Mutating a nanobody against an acylphosphatase

The target is acylphosphatase from Actinomyces graevenitzii: MRGIHAYISGRVQGVGFRYSCHQEALKYQLSGSVRNLDDGRVEVWAAGDSALMARFITWLGHGPRWAHVTDVELRELSQVQTELLRRQGEFKYGN

The starting binder is a nanobody (VHH): EVQLVESGGGLVQAGGSLRLSCAASGSISSFYAMRWYRQAPGKQRELVASIYSDGDIDYVDSVKGRFTISRDNAENTLYLQMNSLKPEDTAVYYCWDLRSGPRARLYWGQGTQVTVSS

The predicted pose of the binder on its target:
Amino acid sequence: MRGIHAYISGRVQGVGFRYSCHQEALKYQLSGSVRNLDDGRVEVWAAGDSALMARFITWLGHGPRWAHVTDVELRELSQVQTELLRRQGEFKYGN
Amino acid sequence: EVQLVESGGGLVQAGGSLRLSCAASGSISSFYAMRWYRQAPGKQRELVASIYSDGDIDYVDSVKGRFTISRDNAENTLYLQMNSLKPEDTAVYYCWDLRSGPRARLYWGQGTQVTVSS
């Protein structure tokens, strides 16, 4: 069980990133959220199985077809923060 | 703080072979995945091959059976062995490294040109 908080930079807004991120998170049974930030980045919170999380993180580095990801900045969450996200039981699509 | 430097590109005739290398500078650390991408003139950058931290490997269909991705843990170097090269393999090839750790980061190389002539 792992939790992450990530910032995604590049051409990542207006290209379907949030929608695709939500679909990928459902595929890997992750809880969390995705939203656009005012500075042009995408922010992601996610919690779930460690092996499936690694695949999701790898996807974040690529994004959907029209995205061009230039940077991913990511930190692992504490056990407490991870459990709070997991208990949320859904992956929210924000903004 | 981490730099990725690709090498091994060049001009080769169709049917030939090249081996690309991607050396990482800085401290050795773990990774989520390492990849090769390529970008042909006038086209979008495309994924070629991936190696994951658990040892799984994936290839795009057009290179399966011809290309082999590998990593030398001791040298912190990613490789792409390219055999049976075709003119459509002509592109700039980029190394991609998603480092893990407390502050994981994505790194791109500068690219190395591969040109395959008929």

The site spans a helical face of the target (A54, R55, I57, T58, G61, H62), its strand residues R2 and T70 to E76, and nearby loops. The binder meets the helix with Y32 and A33 of CDR1, Y52 and D56 of CDR2, framework Y37, and W96 and L98 of CDR3. Its CDR3 residues A104 to L106 run along the target strand.

Residues are numbered sequentially along each chain, not by an antibody scheme. All structures here are predictions, and each effect on binding is computed from the modelled interface rather than measured. Every mutant is compared with its parent, the best design up to that point.

Q: What does A33G, in CDR1, do?

A: Computed binding goes up, and this mutant becomes the parent. A33 packed against target T58, whereas the glycine makes a backbone hydrogen bond to it, as does binder Y32. Removing the methyl group may let the loop settle closer to the helix. Binder R103 also gains a salt bridge to target D71, while Y32 leaves target R2 and binder Y37 loses its hydrogen bond to target H62.

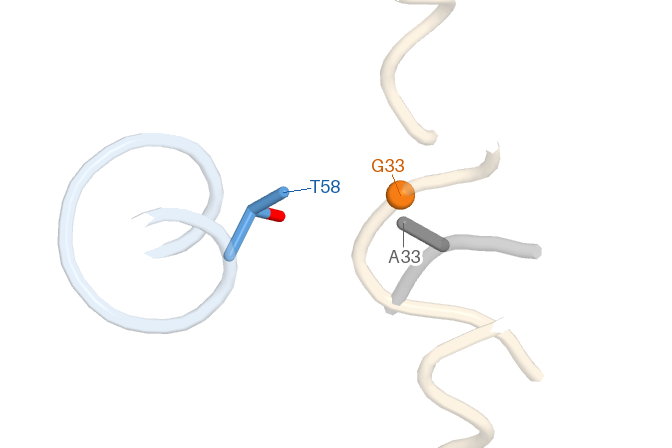
A33G beside target T58, with the old side chain in gray, the new one in orange and target residues in blue. Dashes in these pictures mark polar contacts in a single prediction; a bond that most other predictions lack is treated as absent in the text.

Q: How does L98K, in CDR3, fare?

A: It ranks far lower and is dropped. L98 rests against target I57, and with lysine there the complex has no reliable predicted arrangement. A likely reason is the cost of burying a charge against a hydrophobic surface.

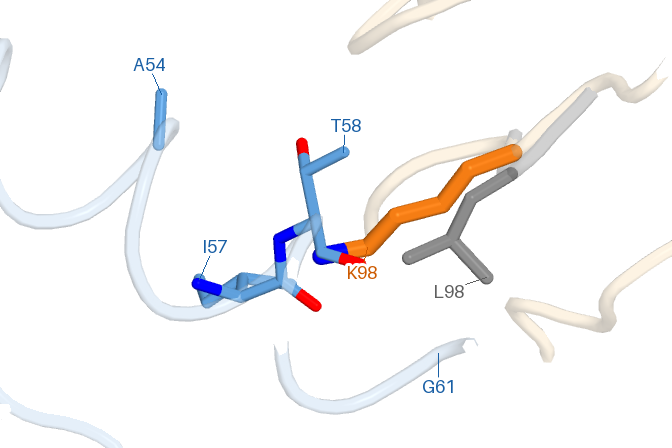
L98K overlaid on the parent's pose, with target A54, I57, T58 and G61.

Q: What happens with G33A in CDR1 plus R99K and A104G in CDR3?

A: The mutant ranks higher, and all three mutations carry forward. The restored A33 packs on target T58 again, and position 99 has no steady contact as either residue. A104 lay against target V72 in the parent, while G104 forms a backbone hydrogen bond with target L74. Binder P102 adds another with target E76, and binder Y37 regains its bond to target H62, though the R103 salt bridge goes. Better pairing with the strand may explain the gain, but no single mutation can be credited.

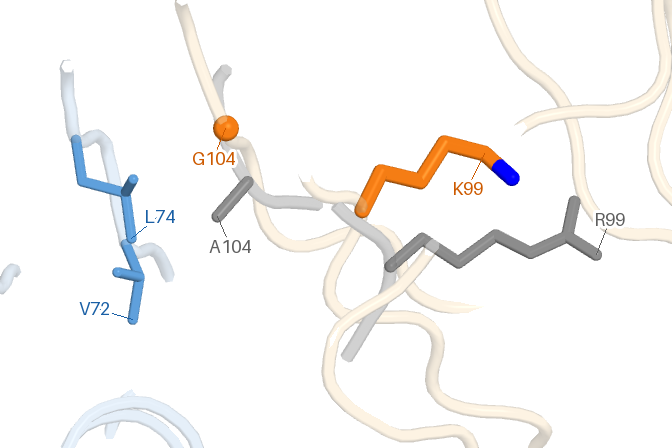
A104G and R99K, with target V72 and L74.

Q: How does A33G do together with P102Y and R103V in CDR3?

A: Computed binding falls sharply, so the parent stays. In the parent, A33 touches target T58, the P102 backbone bonds to target E76, and R103 only grazes target E73 to R75. The mutant cannot be placed with confidence. Since A33G helped earlier, suspicion falls on the CDR3 pair, perhaps through an altered loop shape, though neither is tested alone.

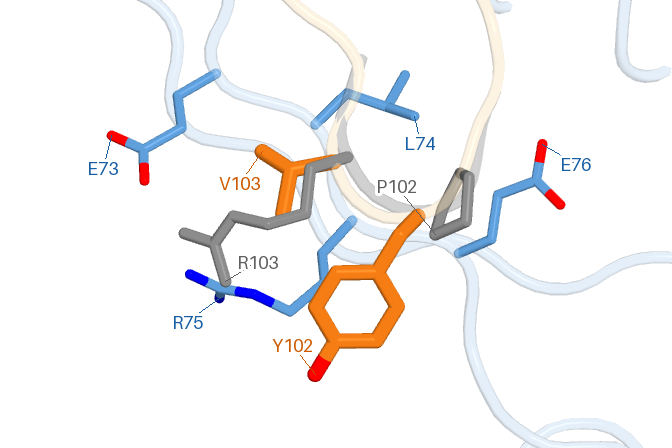
P102Y and R103V, with target E73, L74, R75 and E76.

Q: What is the effect of L98F, in CDR3?

A: This mutant ranks far below the parent and is set aside. L98 fits against target I57 and V72, but phenylalanine leaves the docking uncertain. Being hydrophobic is evidently not enough, and the rigid ring is probably too large for the space between helix and strand.

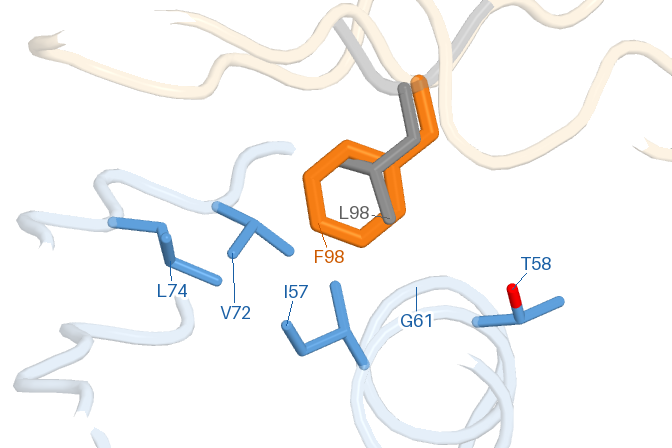
L98F, with target I57, T58, G61, V72 and L74.

Q: What does D56E, in CDR2, do?

A: Computed binding is about the same, and D56 stays. Both acids pack against target R55 and form a salt bridge with it. The flexible arginine can presumably accommodate one extra methylene in its partner.

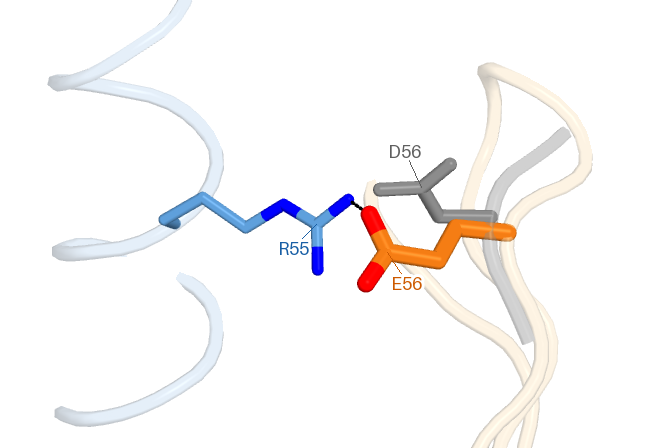
D56E beside target R55.

Q: How does S30N, in CDR1, fare?

A: It ranks higher and becomes the parent. Neither serine nor asparagine holds a steady contact with the target. The only difference at the interface is that binder D56 stops packing on target R55 while keeping the salt bridge, so the contacts do not explain the gain.

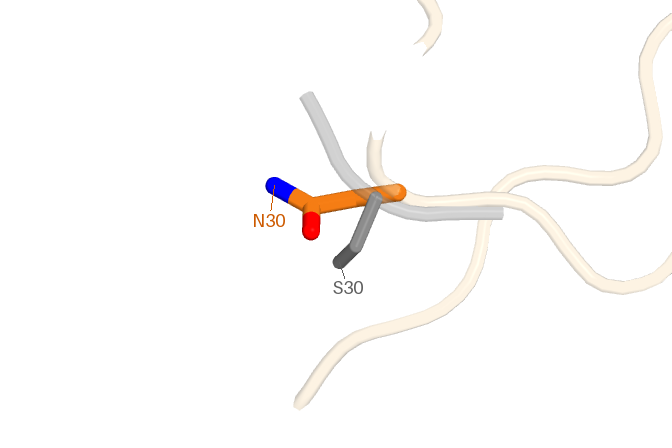
S30N, with no target residue close enough to be drawn.

Q: What happens with Y52R, in CDR2?

A: Computed binding drops steeply, and Y52 is retained. The tyrosine lies against target R55 and T58, whereas the arginine mutant finds no dependable binding position. It probably suffers both from losing the flat ring and from putting a positive charge beside the target's arginine.

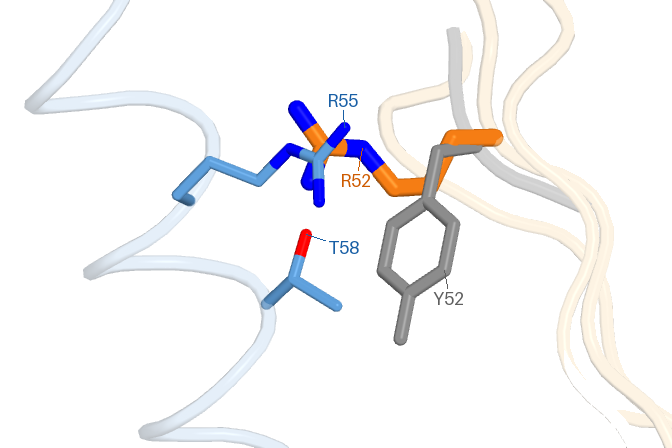
Y52R overlaid on the parent's pose, with target R55 and T58.

Q: What is the effect of R103F, in CDR3?

A: The ranking hardly moves, so the parent is unchanged. R103 only brushes target L74 and R75. The phenylalanine packs on target R75, while binder framework residue R45 loses contact with target H68. This position seems to tolerate quite different side chains, and a new contact need not bring a gain.

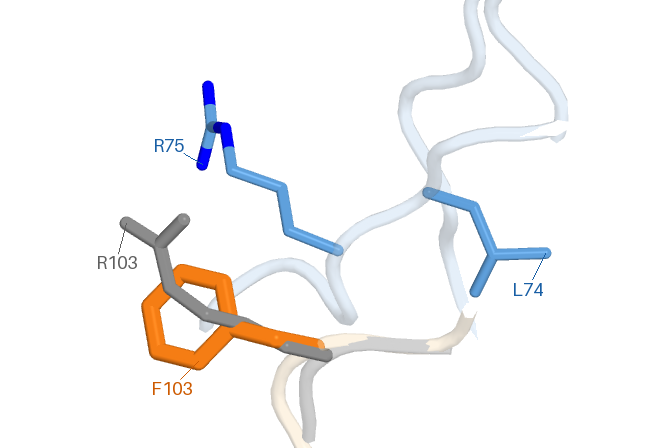
R103F, with target L74 and R75.

Q: How does R35Y, in CDR1, do?

A: It ranks much lower and is not kept. R35 makes only glancing contact with target T58 and H62, yet the tyrosine mutant has no convincing modelled complex. So little contact does not account for the loss, although a stiff ring might crowd the helix or neighboring binder side chains.

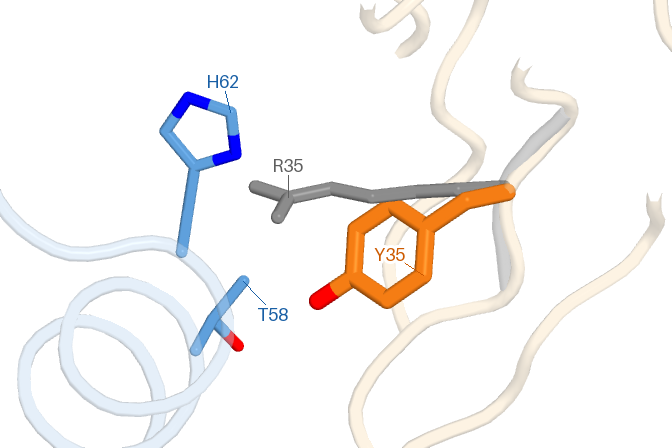
R35Y overlaid on the parent's pose, with target T58 and H62.

Q: What does G104I, in CDR3, do?

A: Computed binding goes down a long way, and G104 remains. The glycine pairs backbone to backbone with target L74, but with isoleucine the binder's placement becomes unreliable. Alanine made the same bond in the starting design, which suggests room for a small residue but not a bulky, branched one.

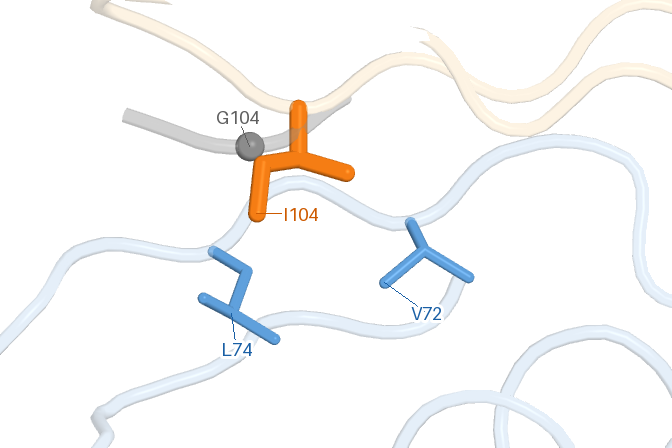
G104I, with target V72 and L74.

Q: How does G101Y, in CDR3, fare?

A: The mutant ranks lower and is dropped. G101 just reaches target E76, and the tyrosine finds no steady partner. Three binder links to the strand also disappear: the P102 backbone bond to target E76, the R105 salt bridge to target E73, and the hydrogen bond from framework W108 to the backbone of target T70. Glycine may allow a turn that keeps the loop aligned.

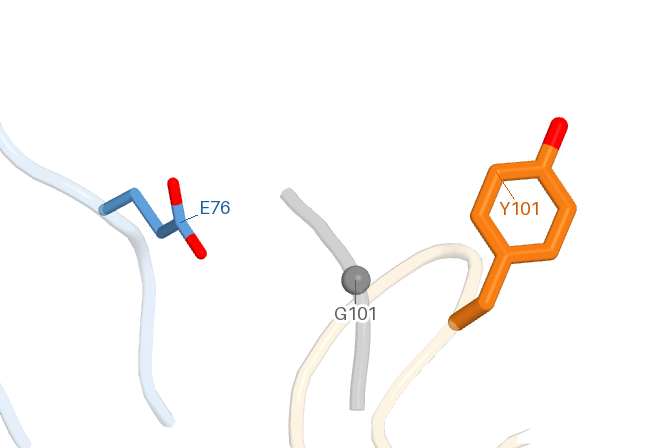
G101Y near target E76.

Q: What happens with L98I, in CDR3?

A: Computed binding goes down, so leucine stays. Isoleucine still packs on target I57 and V72, and binder W96 gains contact with target T58. However, binder R45 parts from target H68, and binder W108 loses its bond to target T70. Branching nearer the backbone may shift how the nanobody sits. Along with lysine and phenylalanine, this points to a spot selective for both shape and chemistry.

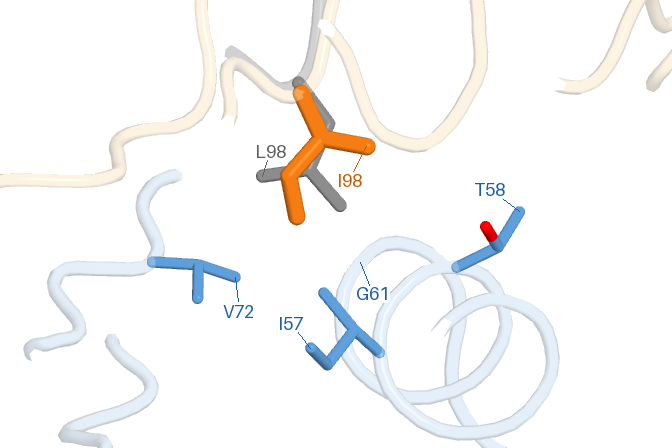
L98I, with target I57, T58, G61 and V72.

Q: What is the effect of D56W in CDR2 plus G101R and L106Y in CDR3?

A: The combination ranks far lower and is discarded. In the parent, D56 forms a salt bridge with target R55, and G101 lightly touches target E76. L106 packs on target D71 and V72 and shares a backbone hydrogen bond with V72. No trustworthy pose emerges for the mutant. Lost charge pairing, a stiffer turn or crowding at the strand could each contribute, and they cannot be separated here.

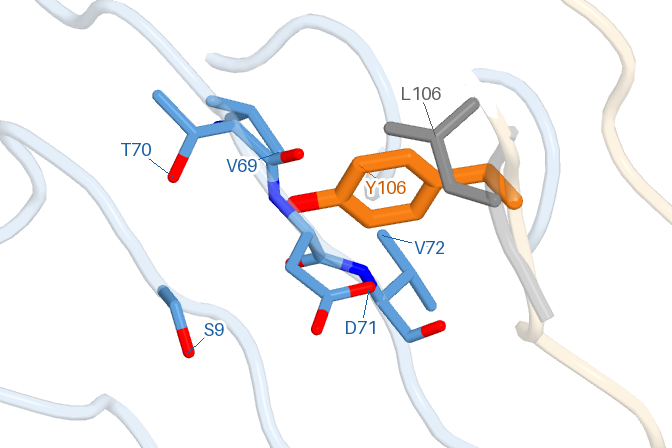
L106Y overlaid on the parent's pose, with target S9, V69, T70, D71 and V72.

Q: What does R105H, in CDR3, do?

A: It ranks below the parent, which keeps R105. The arginine packs against target D71 and E73 and forms salt bridges with both. Histidine retains only the packing on E73. Being shorter and mostly neutral, it is probably a poor match for this acidic pair.

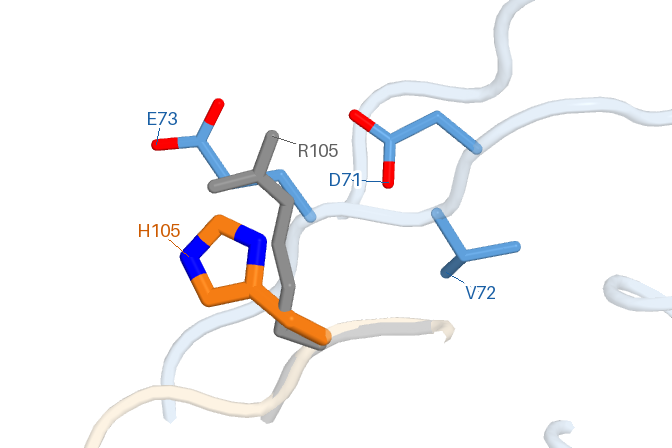
R105H, with target D71, V72 and E73.

Q: How does Y32D, in CDR1, fare?

A: Computed binding falls heavily, and the mutation is not carried forward. Y32 covers target A54, I57 and L74. Aspartate gains a salt bridge to target R2 but touches only I57 of those three. Despite some added packing on the helix elsewhere, binder P102 loses its bond to target E76 and binder R105 its salt bridge to target E73. One new ion pair apparently cannot replace a ring covering a hydrophobic patch.

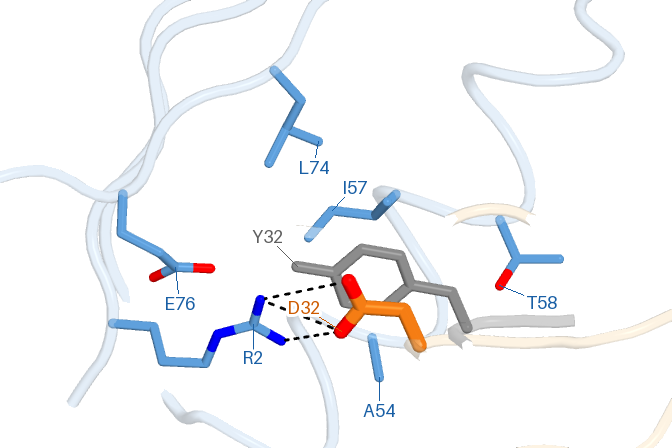
Y32D, with target R2, A54, I57, T58, L74 and E76.

Q: What happens with R105Y, in CDR3?

A: This mutant ranks far lower, leaving the parent in place. Like histidine, tyrosine packs on target E73 but makes neither of arginine's salt bridges to target D71 and E73. Binder R45 also leaves target H68, while binder D56 gains packing on target R55. Both substitutions suggest that positive charge matters at 105, though the contacts do not clearly explain why tyrosine costs more.

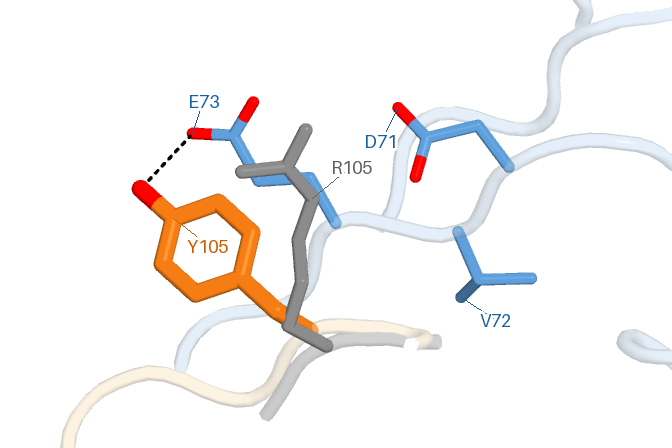
R105Y, with target D71, V72 and E73.

Q: What is the effect of M34L, in CDR1?

A: Computed binding goes up, and the mutation is kept. Neither residue has a steady target contact, but binder Y32 gains a backbone hydrogen bond to target T58. Position 34 usually points into a nanobody's core, so leucine may act indirectly by adjusting how CDR1 sits.

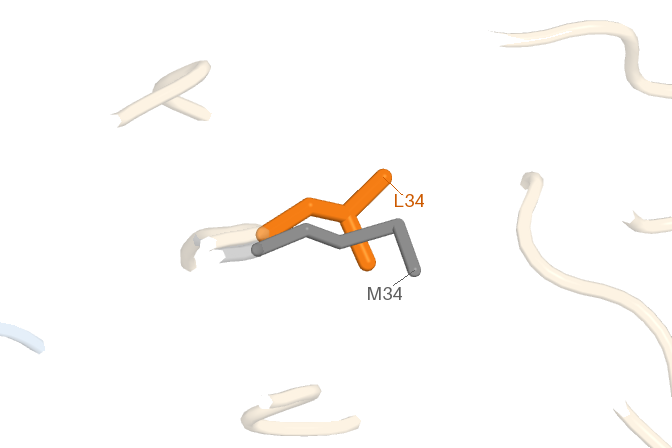
M34L, with no target residue near enough to be drawn.

The best design overall carries S30N, M34L, R99K and A104G, and ranks far above the start with a confidently predicted interface: EVQLVESGGGLVQAGGSLRLSCAASGSISNFYALRWYRQAPGKQRELVASIYSDGDIDYVDSVKGRFTISRDNAENTLYLQMNSLKPEDTAVYYCWDLKSGPRGRLYWGQGTQVTVSS

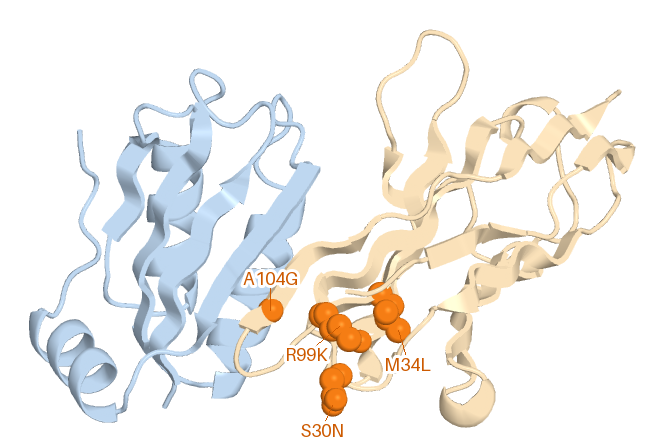
The whole final complex, with the target in pale blue, the binder in pale orange and side chains that differ from the start as orange spheres.

The predictions favor a binder that holds the target's helix and neighboring strand together. Between them, binder Y32 covers target A54, I57 and L74, and binder L98 fits target I57 and V72. Tyrosine does far better than aspartate at 32, and leucine beats every replacement tried at 98. On the helix, the favored arrangement has a small residue at binder position 33 against target T58, with binder Y52 and an acid at 56 meeting target R55. Binder Y37 and W96 contact target H62 and G61, though neither is varied.

Along the strand, the predictions favor backbone pairing from binder P102, G104 and L106 to target E76, L74 and V72. That goes with glycine at binder position 101, a small residue at 104, and arginine at 105 facing the acidic target D71 and E73. Binder position 103 has some freedom, and conservative changes at 30 and 34 raise computed binding without steady target contact.

The changes to avoid, by these predictions, are charge at binder positions 32 and 98, arginine at 52, rings at 35, 98, 101 and 105, and bulk at 104.